# Reading a minibinder interface on a YkgJ family protein

The surface this binder covers is a patch of helices and loops, mixing nonpolar and charged side chains, on a YkgJ family cysteine cluster protein from Burkholderiales. The target sequence may be just one domain of that protein.

Target sequence: MKEIKFRTIDEAKQLVLPDASAATVQRFRQTTEFVVKDGASRWSKLKAIYEAADAITAEIAPVMVCQKGCHHCCKIDVGLLDVEAEYIGRNIKRSARVNPPTTNGYSENRTPCTFLSSDGTCGIYEYRPFACRTFYTLDSPAYCEQVSVEHATYDFKGNGMLKTLGQLLGQLNGAGRGHDIRDYFSAE

Starting minibinder, 63 residues: MYNFYPKQNEKRQIVYIIIALYILGKDIDPEIVKKVTFEDFKELMSLDEVEEMYEYLKERFMN

Folding the sequences together gives this model.
Amino acid sequence: MKEIKFRTIDEAKQLVLPDASAATVQRFRQTTEFVVKDGASRWSKLKAIYEAADAITAEIAPVMVCQKGCHHCCKIDVGLLDVEAEYIGRNIKRSARVNPPTTNGYSENRTPCTFLSSDGTCGIYEYRPFACRTFYTLDSPAYCEQVSVEHATYDFKGNGMLKTLGQLLGQLNGAGRGHDIRDYFSAE
Amino acid sequence: MYNFYPKQNEKRQIVYIIIALYILGKDIDPEIVKKVTFEDFKELMSLDEVEEMYEYLKERFMN
Repeated sequence: MKEIKFRTIDEAKQLVLPDASAATVQRFRQTTEFVVKDGASRWSKLKAIYEAADAITAEIAPVMVCQKGCHHCCKIDVGLLDVEAEYIGRNIKRSARVNPPTTNGYSENRTPCTFLSSDGTCGIYEYRPFACRTFYTLDSPAYCEQVSVEHATYDFKGNGMLKTLGQLLGQLNGAGRGHDIRDYFSAE
Repeated sequence: MYNFYPKQNEKRQIVYIIIALYILGKDIDPEIVKKVTFEDFKELMSLDEVEEMYEYLKERFMN
């Protein structure tokens, strides 16, 4: 367990992110090669994408303020693809809704994520969608729920390897669509 | 709320993209190939792999 130092937004703007290690880049290459070849299942390809994303983000985790048990991002939009929702459903034995209605954007999704447990942990942590593995706060989690406040965040588009993994995920989804997690899985 | 991308090694990010596009067999913008050299791929790939890939890039995109 490491202690995370919170930052002002101005301090976050001055951060320099570390380079990925050669081992992490090698894992990314192997995953890319694996995902594009014939014969492997969608599920093993999806798992490989998730594992590569986790390896990349683990090397920037020391500069992030997000940690396990921080649930502020679980109270805003959580977008995922049909293939990801099906993956979750298969692993928790609870089918996602098919073609669910689209919710009304970021500002409308103030209900906590379906899988946010009462103790503040994610009930599907091992099966988290790509967005939940690749989105981080760089300044303070106090800003995560504040729509009009400037807030330093990081997502997959800021990293060439994560961006590629996102594109591969999109290809794996095929003709599928994307929705908020609450659309796929209602609260019980 | 704004996404914000802290400073990072820009050549490394370009290298990652080129490696990905090469594996995927996709076209690579000549302008991004010009921003990197053979040495920028060192330590990330074996010398044989870097030589093979760089010769492919030179013949296709850097003429």

All structures and binding outcomes here are computed predictions, and none has been measured. Each design is built on, and compared with, the working design, meaning the best so far. Replacements are always in the binder, and target residues are identified as such.

## 1. Y5M, Y16H, L24V and E43K

What follows from these replacements in the N-terminal loop, helix 1 and helix 3?

Result: The design ranks far worse and is set aside. It cannot be placed reliably on the target, so only the old contacts offer clues. Y5 hydrogen-bonds to target D155, Y16 lies against target V25 and M161, and L24 meets target T32 and V36, while E43 is peripheral. Smaller side chains at 16 and 24 may cover those surfaces poorly.

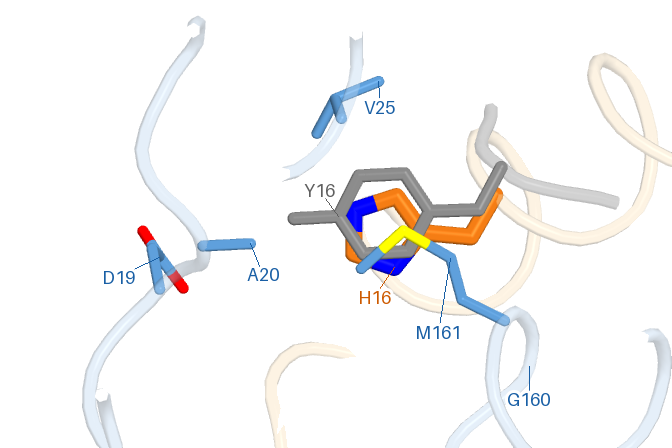
Y16H beside target V25, G160 and M161, with the old side chain gray, the new one orange and target residues blue. Only one of the repeated predictions is pictured each time, with dashes for its possible hydrogen bonds; the text follows the consensus of the predictions, so the two can differ.

## 2. N3Q, R12Q, Y16F and M45E

How does the starting binder take this set?

Result: It ranks far worse, with no dependable binding geometry, and the start is kept. Glutamine cannot reproduce the salt bridge from R12 to target D19, and phenylalanine lacks the hydroxyl of Y16, which hydrogen-bonds to the backbone of target A20. The polar contacts of N3 and the contact of M45 with target R29 are also at stake, so the cause is unresolved.

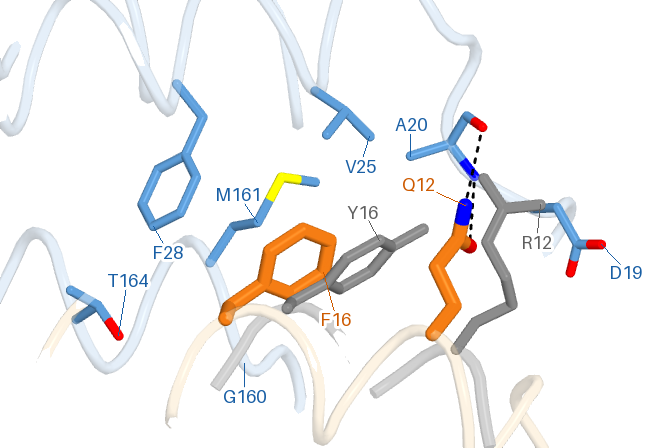
Y16F and R12Q near target D19, A20, V25 and M161.

## 3. K7R, A20S and L44M

What do three chemically modest replacements do?

Result: They are predicted to be strongly deleterious and are dropped. R7 keeps the backbone bonds of K7, and M44 stays against target V25 while leaving target A22. S20 hydrogen-bonds to target T164 but loses alanine's contact with target F28. A polar group may suit this partly nonpolar site badly, though such small contact changes hardly explain the size of the loss.

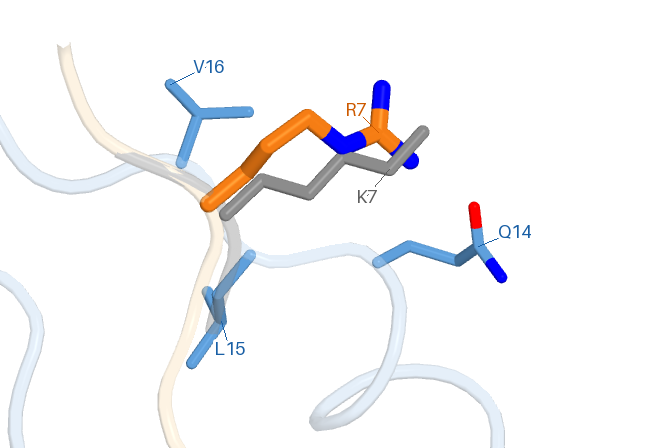
K7R beside target Q14, L15 and V16.

## 4. N9Q, E10Y, A20F and E49N

What happens when two residues become aromatic and two become different amides?

Result: The design ranks better and becomes the working design. Where alanine meets target F28 and T164, F20 spans target T32, T164, Q167 and L168, plausibly burying more surface. The longer Q9 hydrogen-bonds to target D19 and the backbone of target L17. Y10 makes no lasting contact.

The binder also settles into a different position. The salt bridge from E49 to target R29 is gone, as are the bonds from N3 and Y5 to target D155. The gain belongs to the set as a whole.

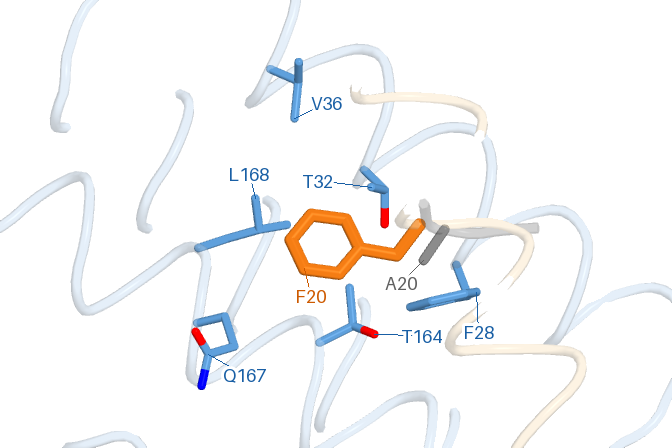
A20F among target F28, T32, T164, Q167 and L168.

## 5. M1F, N3Q, Y5L and I17V

Does the ranking respond to three replacements near the N-terminus and one in helix 1?

Result: The set is predicted to be neutral and is not kept. F1 rests on target H151 and T153, as methionine does. Q3 trades a hydrogen bond with target T153 for one with target D155. L5 only grazes target K157, and V17 exchanges target K163 for target T164. Small gains and losses may cancel.

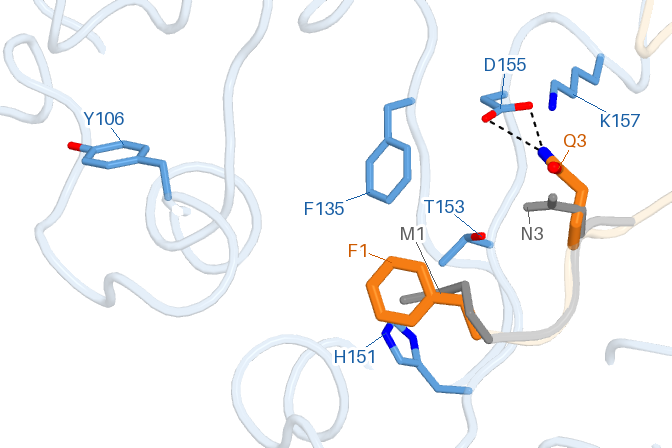
M1F and N3Q near target H151, T153, D155 and K157.

## 6. M1N, Y2L, Q13T and I17Q

How does the binder fare with these changes at its tip and along helix 1?

Result: It ranks far worse, and the working design stands. N1 loosens its hold near target H151. L2 keeps its backbone pairing but loses the contacts of tyrosine with target K13 and A152. The shorter T13 no longer hydrogen-bonds to the backbone of target G160, although Q17 now does. New polar bonds apparently fail to offset the lost packing.

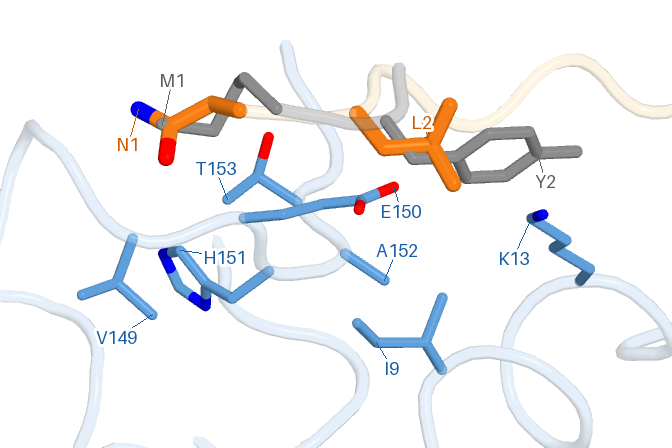
Y2L and M1N near target K13, H151, A152 and T153.

## 7. Y2W, F4N, Y16W and F20L

What comes of replacing four aromatic residues at once?

Result: The predicted effect is strongly deleterious, and nothing carries forward. No trustworthy complex emerges. In the working design, F4 sits among target L15, L17, L138 and Y154, a nonpolar site that asparagine would probably fill poorly. Leucine at 20 offers less surface, while the tryptophans may be too bulky.

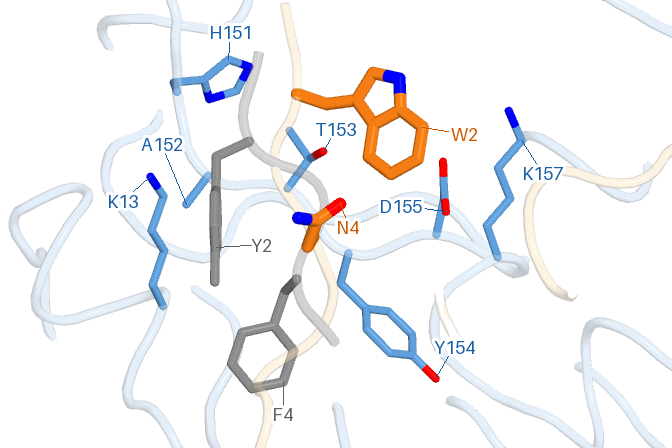
F4N and Y2W near target K13, A152, T153 and Y154.

## 8. Y16R, F20L and L47I

How do an arginine and two aliphatic replacements compare with the working design?

Result: They rank far worse and are discarded, with the binder's placement left uncertain. Arginine would bring a charge to the nonpolar surface of target V25 and M161, and position 20 again loses its ring. L47 bonds to target K163 through its backbone, which isoleucine could in principle also do.

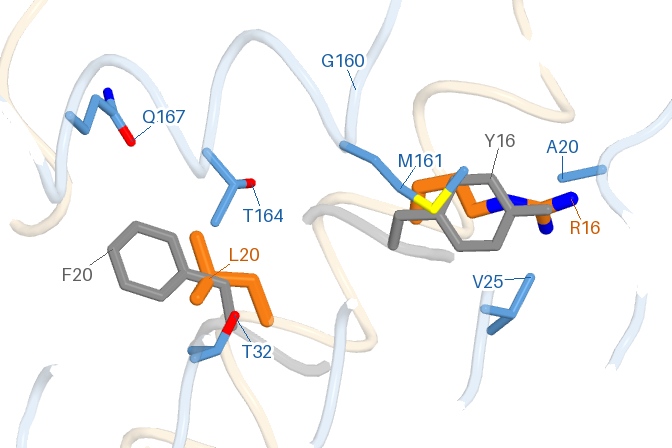
Y16R and F20L near target V25, T32, M161 and T164.

## 9. Y2D, Y16F and I23L

What is the effect of an acid at position 2 alongside two conservative replacements?

Result: The design ranks worse and is not adopted. D2 forms a salt bridge with target K13, but also sits near the like charge of target E150 and gives up the ring's packing. F16 and L23 keep the old contacts, adding target F28 and K37 respectively. Position 2 is therefore a plausible source of the loss, though it is not tested alone.

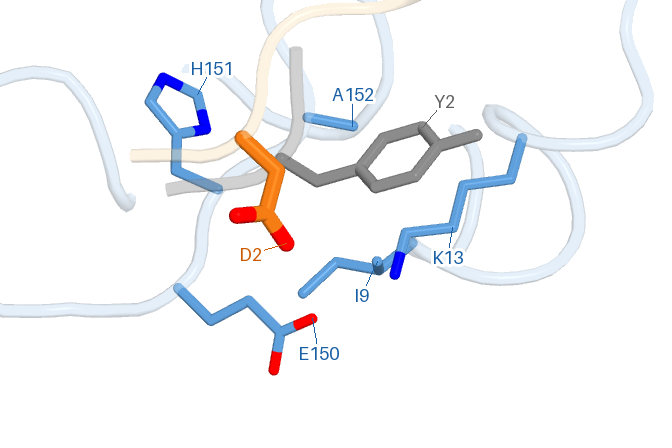
Y2D near target K13, E150 and A152.

## 10. F4N, Y5T, I23P and L24F

Where do paired replacements in the N-terminal loop and helix 1 leave the binder?

Result: It ranks far worse, so the working design is unchanged. N4 hydrogen-bonds to the backbone of target A12, but loses target L15, L17 and Y154 and the backbone pairing with target T153. T5 moves from target K157 to G158, and F24 extends to target L168 and Q171. P23 retains isoleucine's contacts, yet proline may strain the helix. The poorly filled site around position 4 is another likely cost.

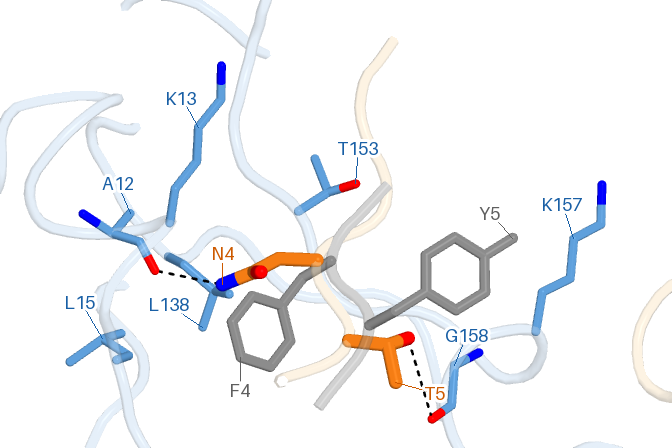
F4N and Y5T near target A12, L15, L138 and G158.

## 11. Q9N, R12Q, F20Y and N49E

What if positions 9 and 49 revert while 12 and 20 change?

Result: This is predicted to be strongly deleterious and is left behind. The model finds no convincing arrangement. Q9 and R12 both engage target D19, so shortening one and neutralizing the other may undo that anchor. Tyrosine at 20 also adds a hydroxyl that the site near target L168 may not accommodate.

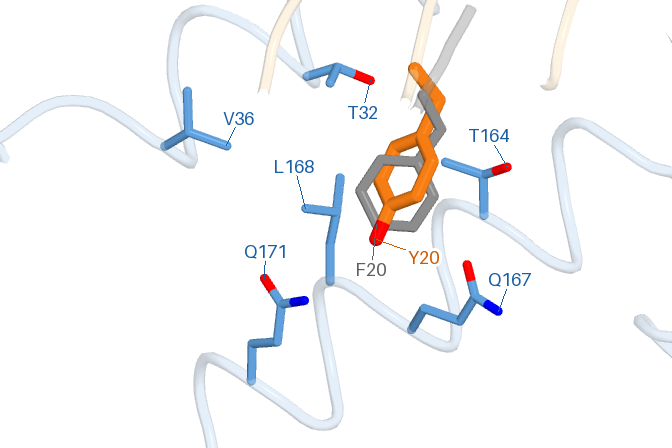
F20Y near target T32, T164, Q167 and L168.

## 12. Y2I, I19V, F20Y and M45F

How does this reshuffling of aromatic and aliphatic side chains turn out?

Result: Far worse is how it ranks, and it is dropped. Its position on the target is unresolved. Position 2 loses its ring, valine shortens the side chain against target R29, and F20Y recurs. A rigid ring also replaces flexible M45, which lies along target K157, N159 and K163. Any of these could contribute.

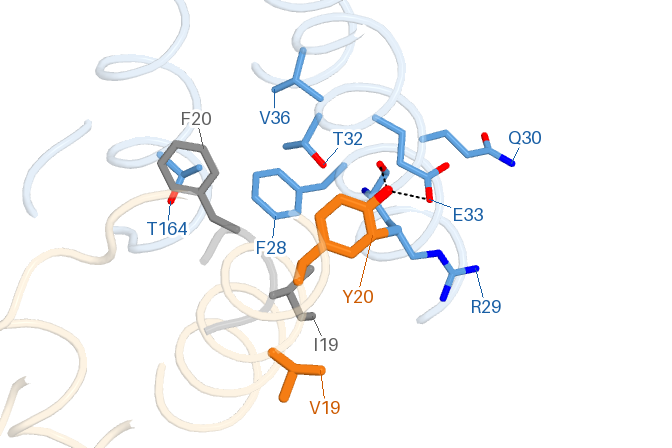
F20Y and I19V near target R29, T32 and T164.

## 13. Y2F, F41V and M45H

What follows from removing a hydroxyl at position 2 and altering helix 3?

Result: The design ranks far worse and is not retained. F2 still lies against target K13 and A152, but loses the backbone bond to target H151. V41 gives up an already faint contact. H45 hydrogen-bonds to the backbone of target K157 but leaves target N159, and I17 loses target G160 and K163. Changes in helix 3 may thus unsettle the neighboring helix.

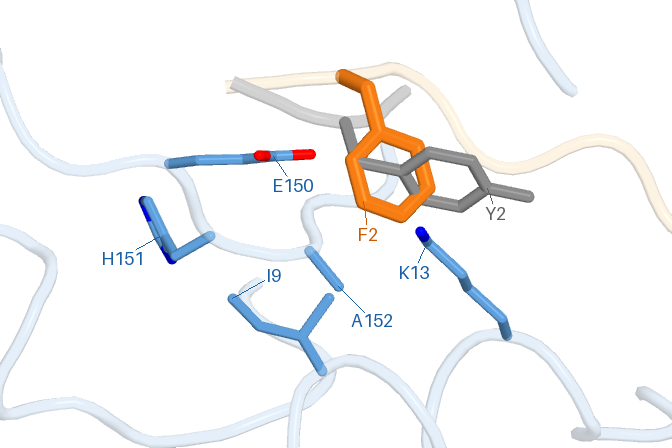
Y2F near target K13, E150, H151 and A152.

## 14. Y2V, F20M and I23A

How does the binder respond to three smaller nonpolar side chains?

Result: The set is predicted to be strongly deleterious, and the working design stays. No reliable complex is obtained. Positions 2 and 20 lose their rings, and alanine is probably too short to cover target T32, E33 and V36 as I23 does. Nonpolar character without matching shape seems insufficient.

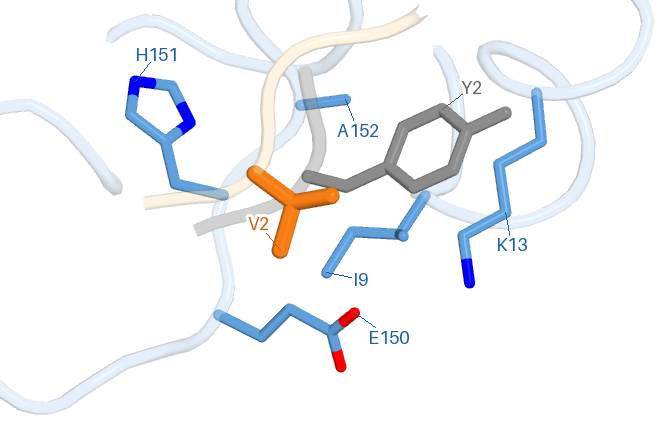
Y2V near target K13, H151 and A152.

## 15. N3Q, Q8N and Y22M

What happens when one amide is lengthened, another is shortened and a tyrosine becomes methionine?

Result: The combination is predicted to be beneficial and becomes the working design. Q3 leaves target T153 to hydrogen-bond with target D155 and lie against target K157. N8 sits more firmly on target V16, while position 22 stays clear of the target. Q9 gains a bond to the backbone of target P18.

A better-seated N-terminal loop may explain the gain. N3Q cannot take sole credit, since it makes the same contacts in neutral design 5.

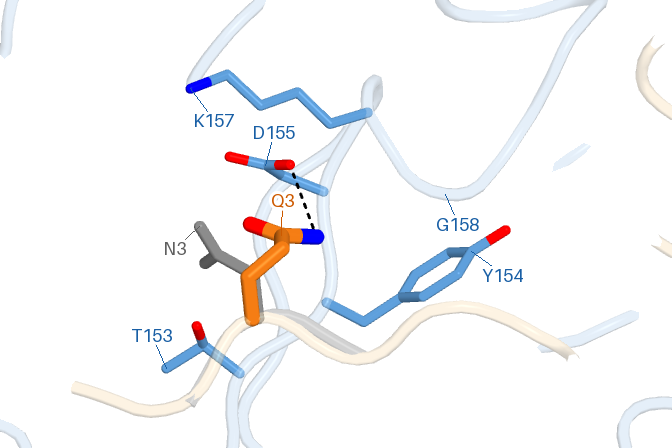
N3Q near target T153, D155 and K157.

## 16. I17G, I23S and V50H

What do glycine and serine in helix 1 do, together with histidine in helix 4?

Result: The design ranks far worse and is set aside. G17 loses target G160 and K163, and S23 no longer holds on to target T32, E33 or V36. H50 loses the backbone bond that V50 makes to target Q167. Removing both isoleucines probably strips packing from the helix face, and glycine may also destabilize the helix.

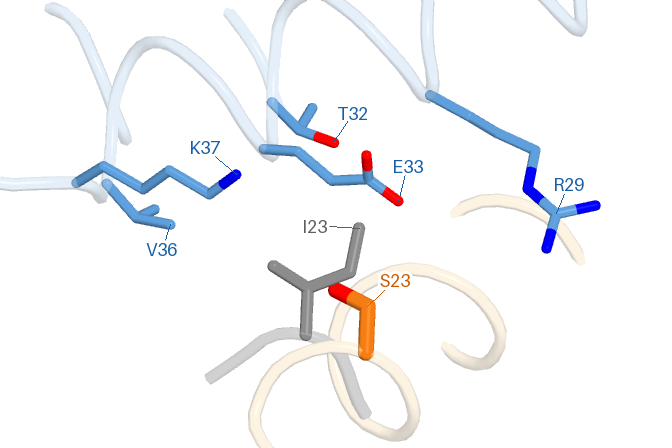
I23S near target T32, E33 and V36.

## 17. Y2D, F4H, F41E and N49Q

How do these replacements, spread along the chain, affect the ranking?

Result: The design ranks far worse and is not kept. Without a credible complex, the explanation rests on the old contacts. Polar histidine may suit the leucine-rich site of F4 poorly, and aspartate again removes the ring at position 2. F41, which now rests on target G158, becomes charged, while position 49 is peripheral.

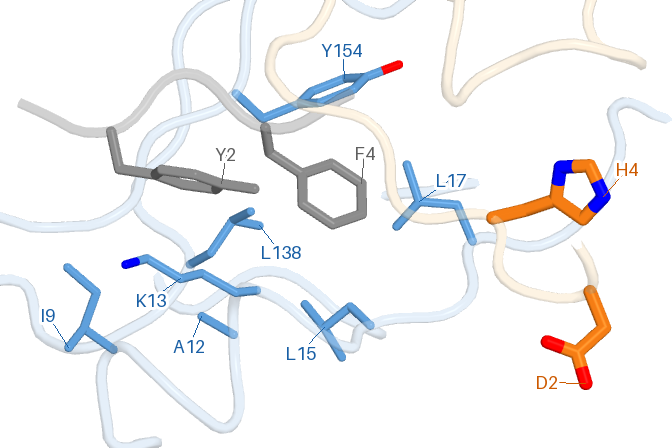
F4H and Y2D, laid onto the working design's pose, near target K13, L15, L17, L138 and Y154.

## The resulting binder

Design 15 is the best overall. It ranks far better than the start and has a confidently predicted interface, carrying N9Q, E10Y, A20F and E49N from design 4 plus N3Q, Q8N and Y22M.

Final sequence: MYQFYPKNQYKRQIVYIIIFLMILGKDIDPEIVKKVTFEDFKELMSLDNVEEMYEYLKERFMN

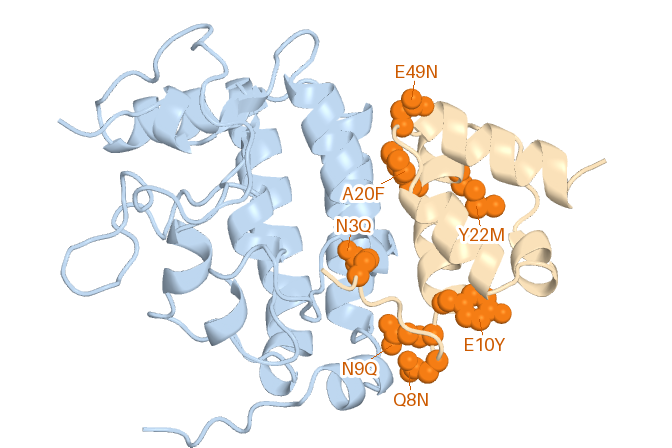
The whole final complex, with the target pale blue, the binder pale orange and side chains that differ from the start as orange spheres.

## What this target wants

Because replacements always come in groups, preferences at single positions remain inferences.

The predictions favor an extended N-terminal loop that pairs its backbone with target H151 and T153. They favor tyrosine at 2, against target K13 and A152, and phenylalanine at 4, among target L15, L17, L138 and Y154. The favored polar anchors are Q3 at target D155, Q9 and R12 at target D19, and Q13 at the backbone of target G160.

Along helix 1, they favor a substantial, mostly nonpolar face: Y16 over target V25, F28 and M161, I17 by target G160 and K163, F20 among target T32, T164, Q167 and L168, and I23 against target T32, E33 and V36. Flexible M45 and nearby backbone bonds to target K163 and Q167 complete the interface.

The predictions argue against polar residues at 4, loss of the charge at 12, and very small residues at 17 or 23. Every design that replaces Y2, Y16 or the newly gained F20 ranks worse, even when the replacement is another aromatic. A new hydrogen bond or salt bridge appears to be a poor trade here for a well-fitted nonpolar contact.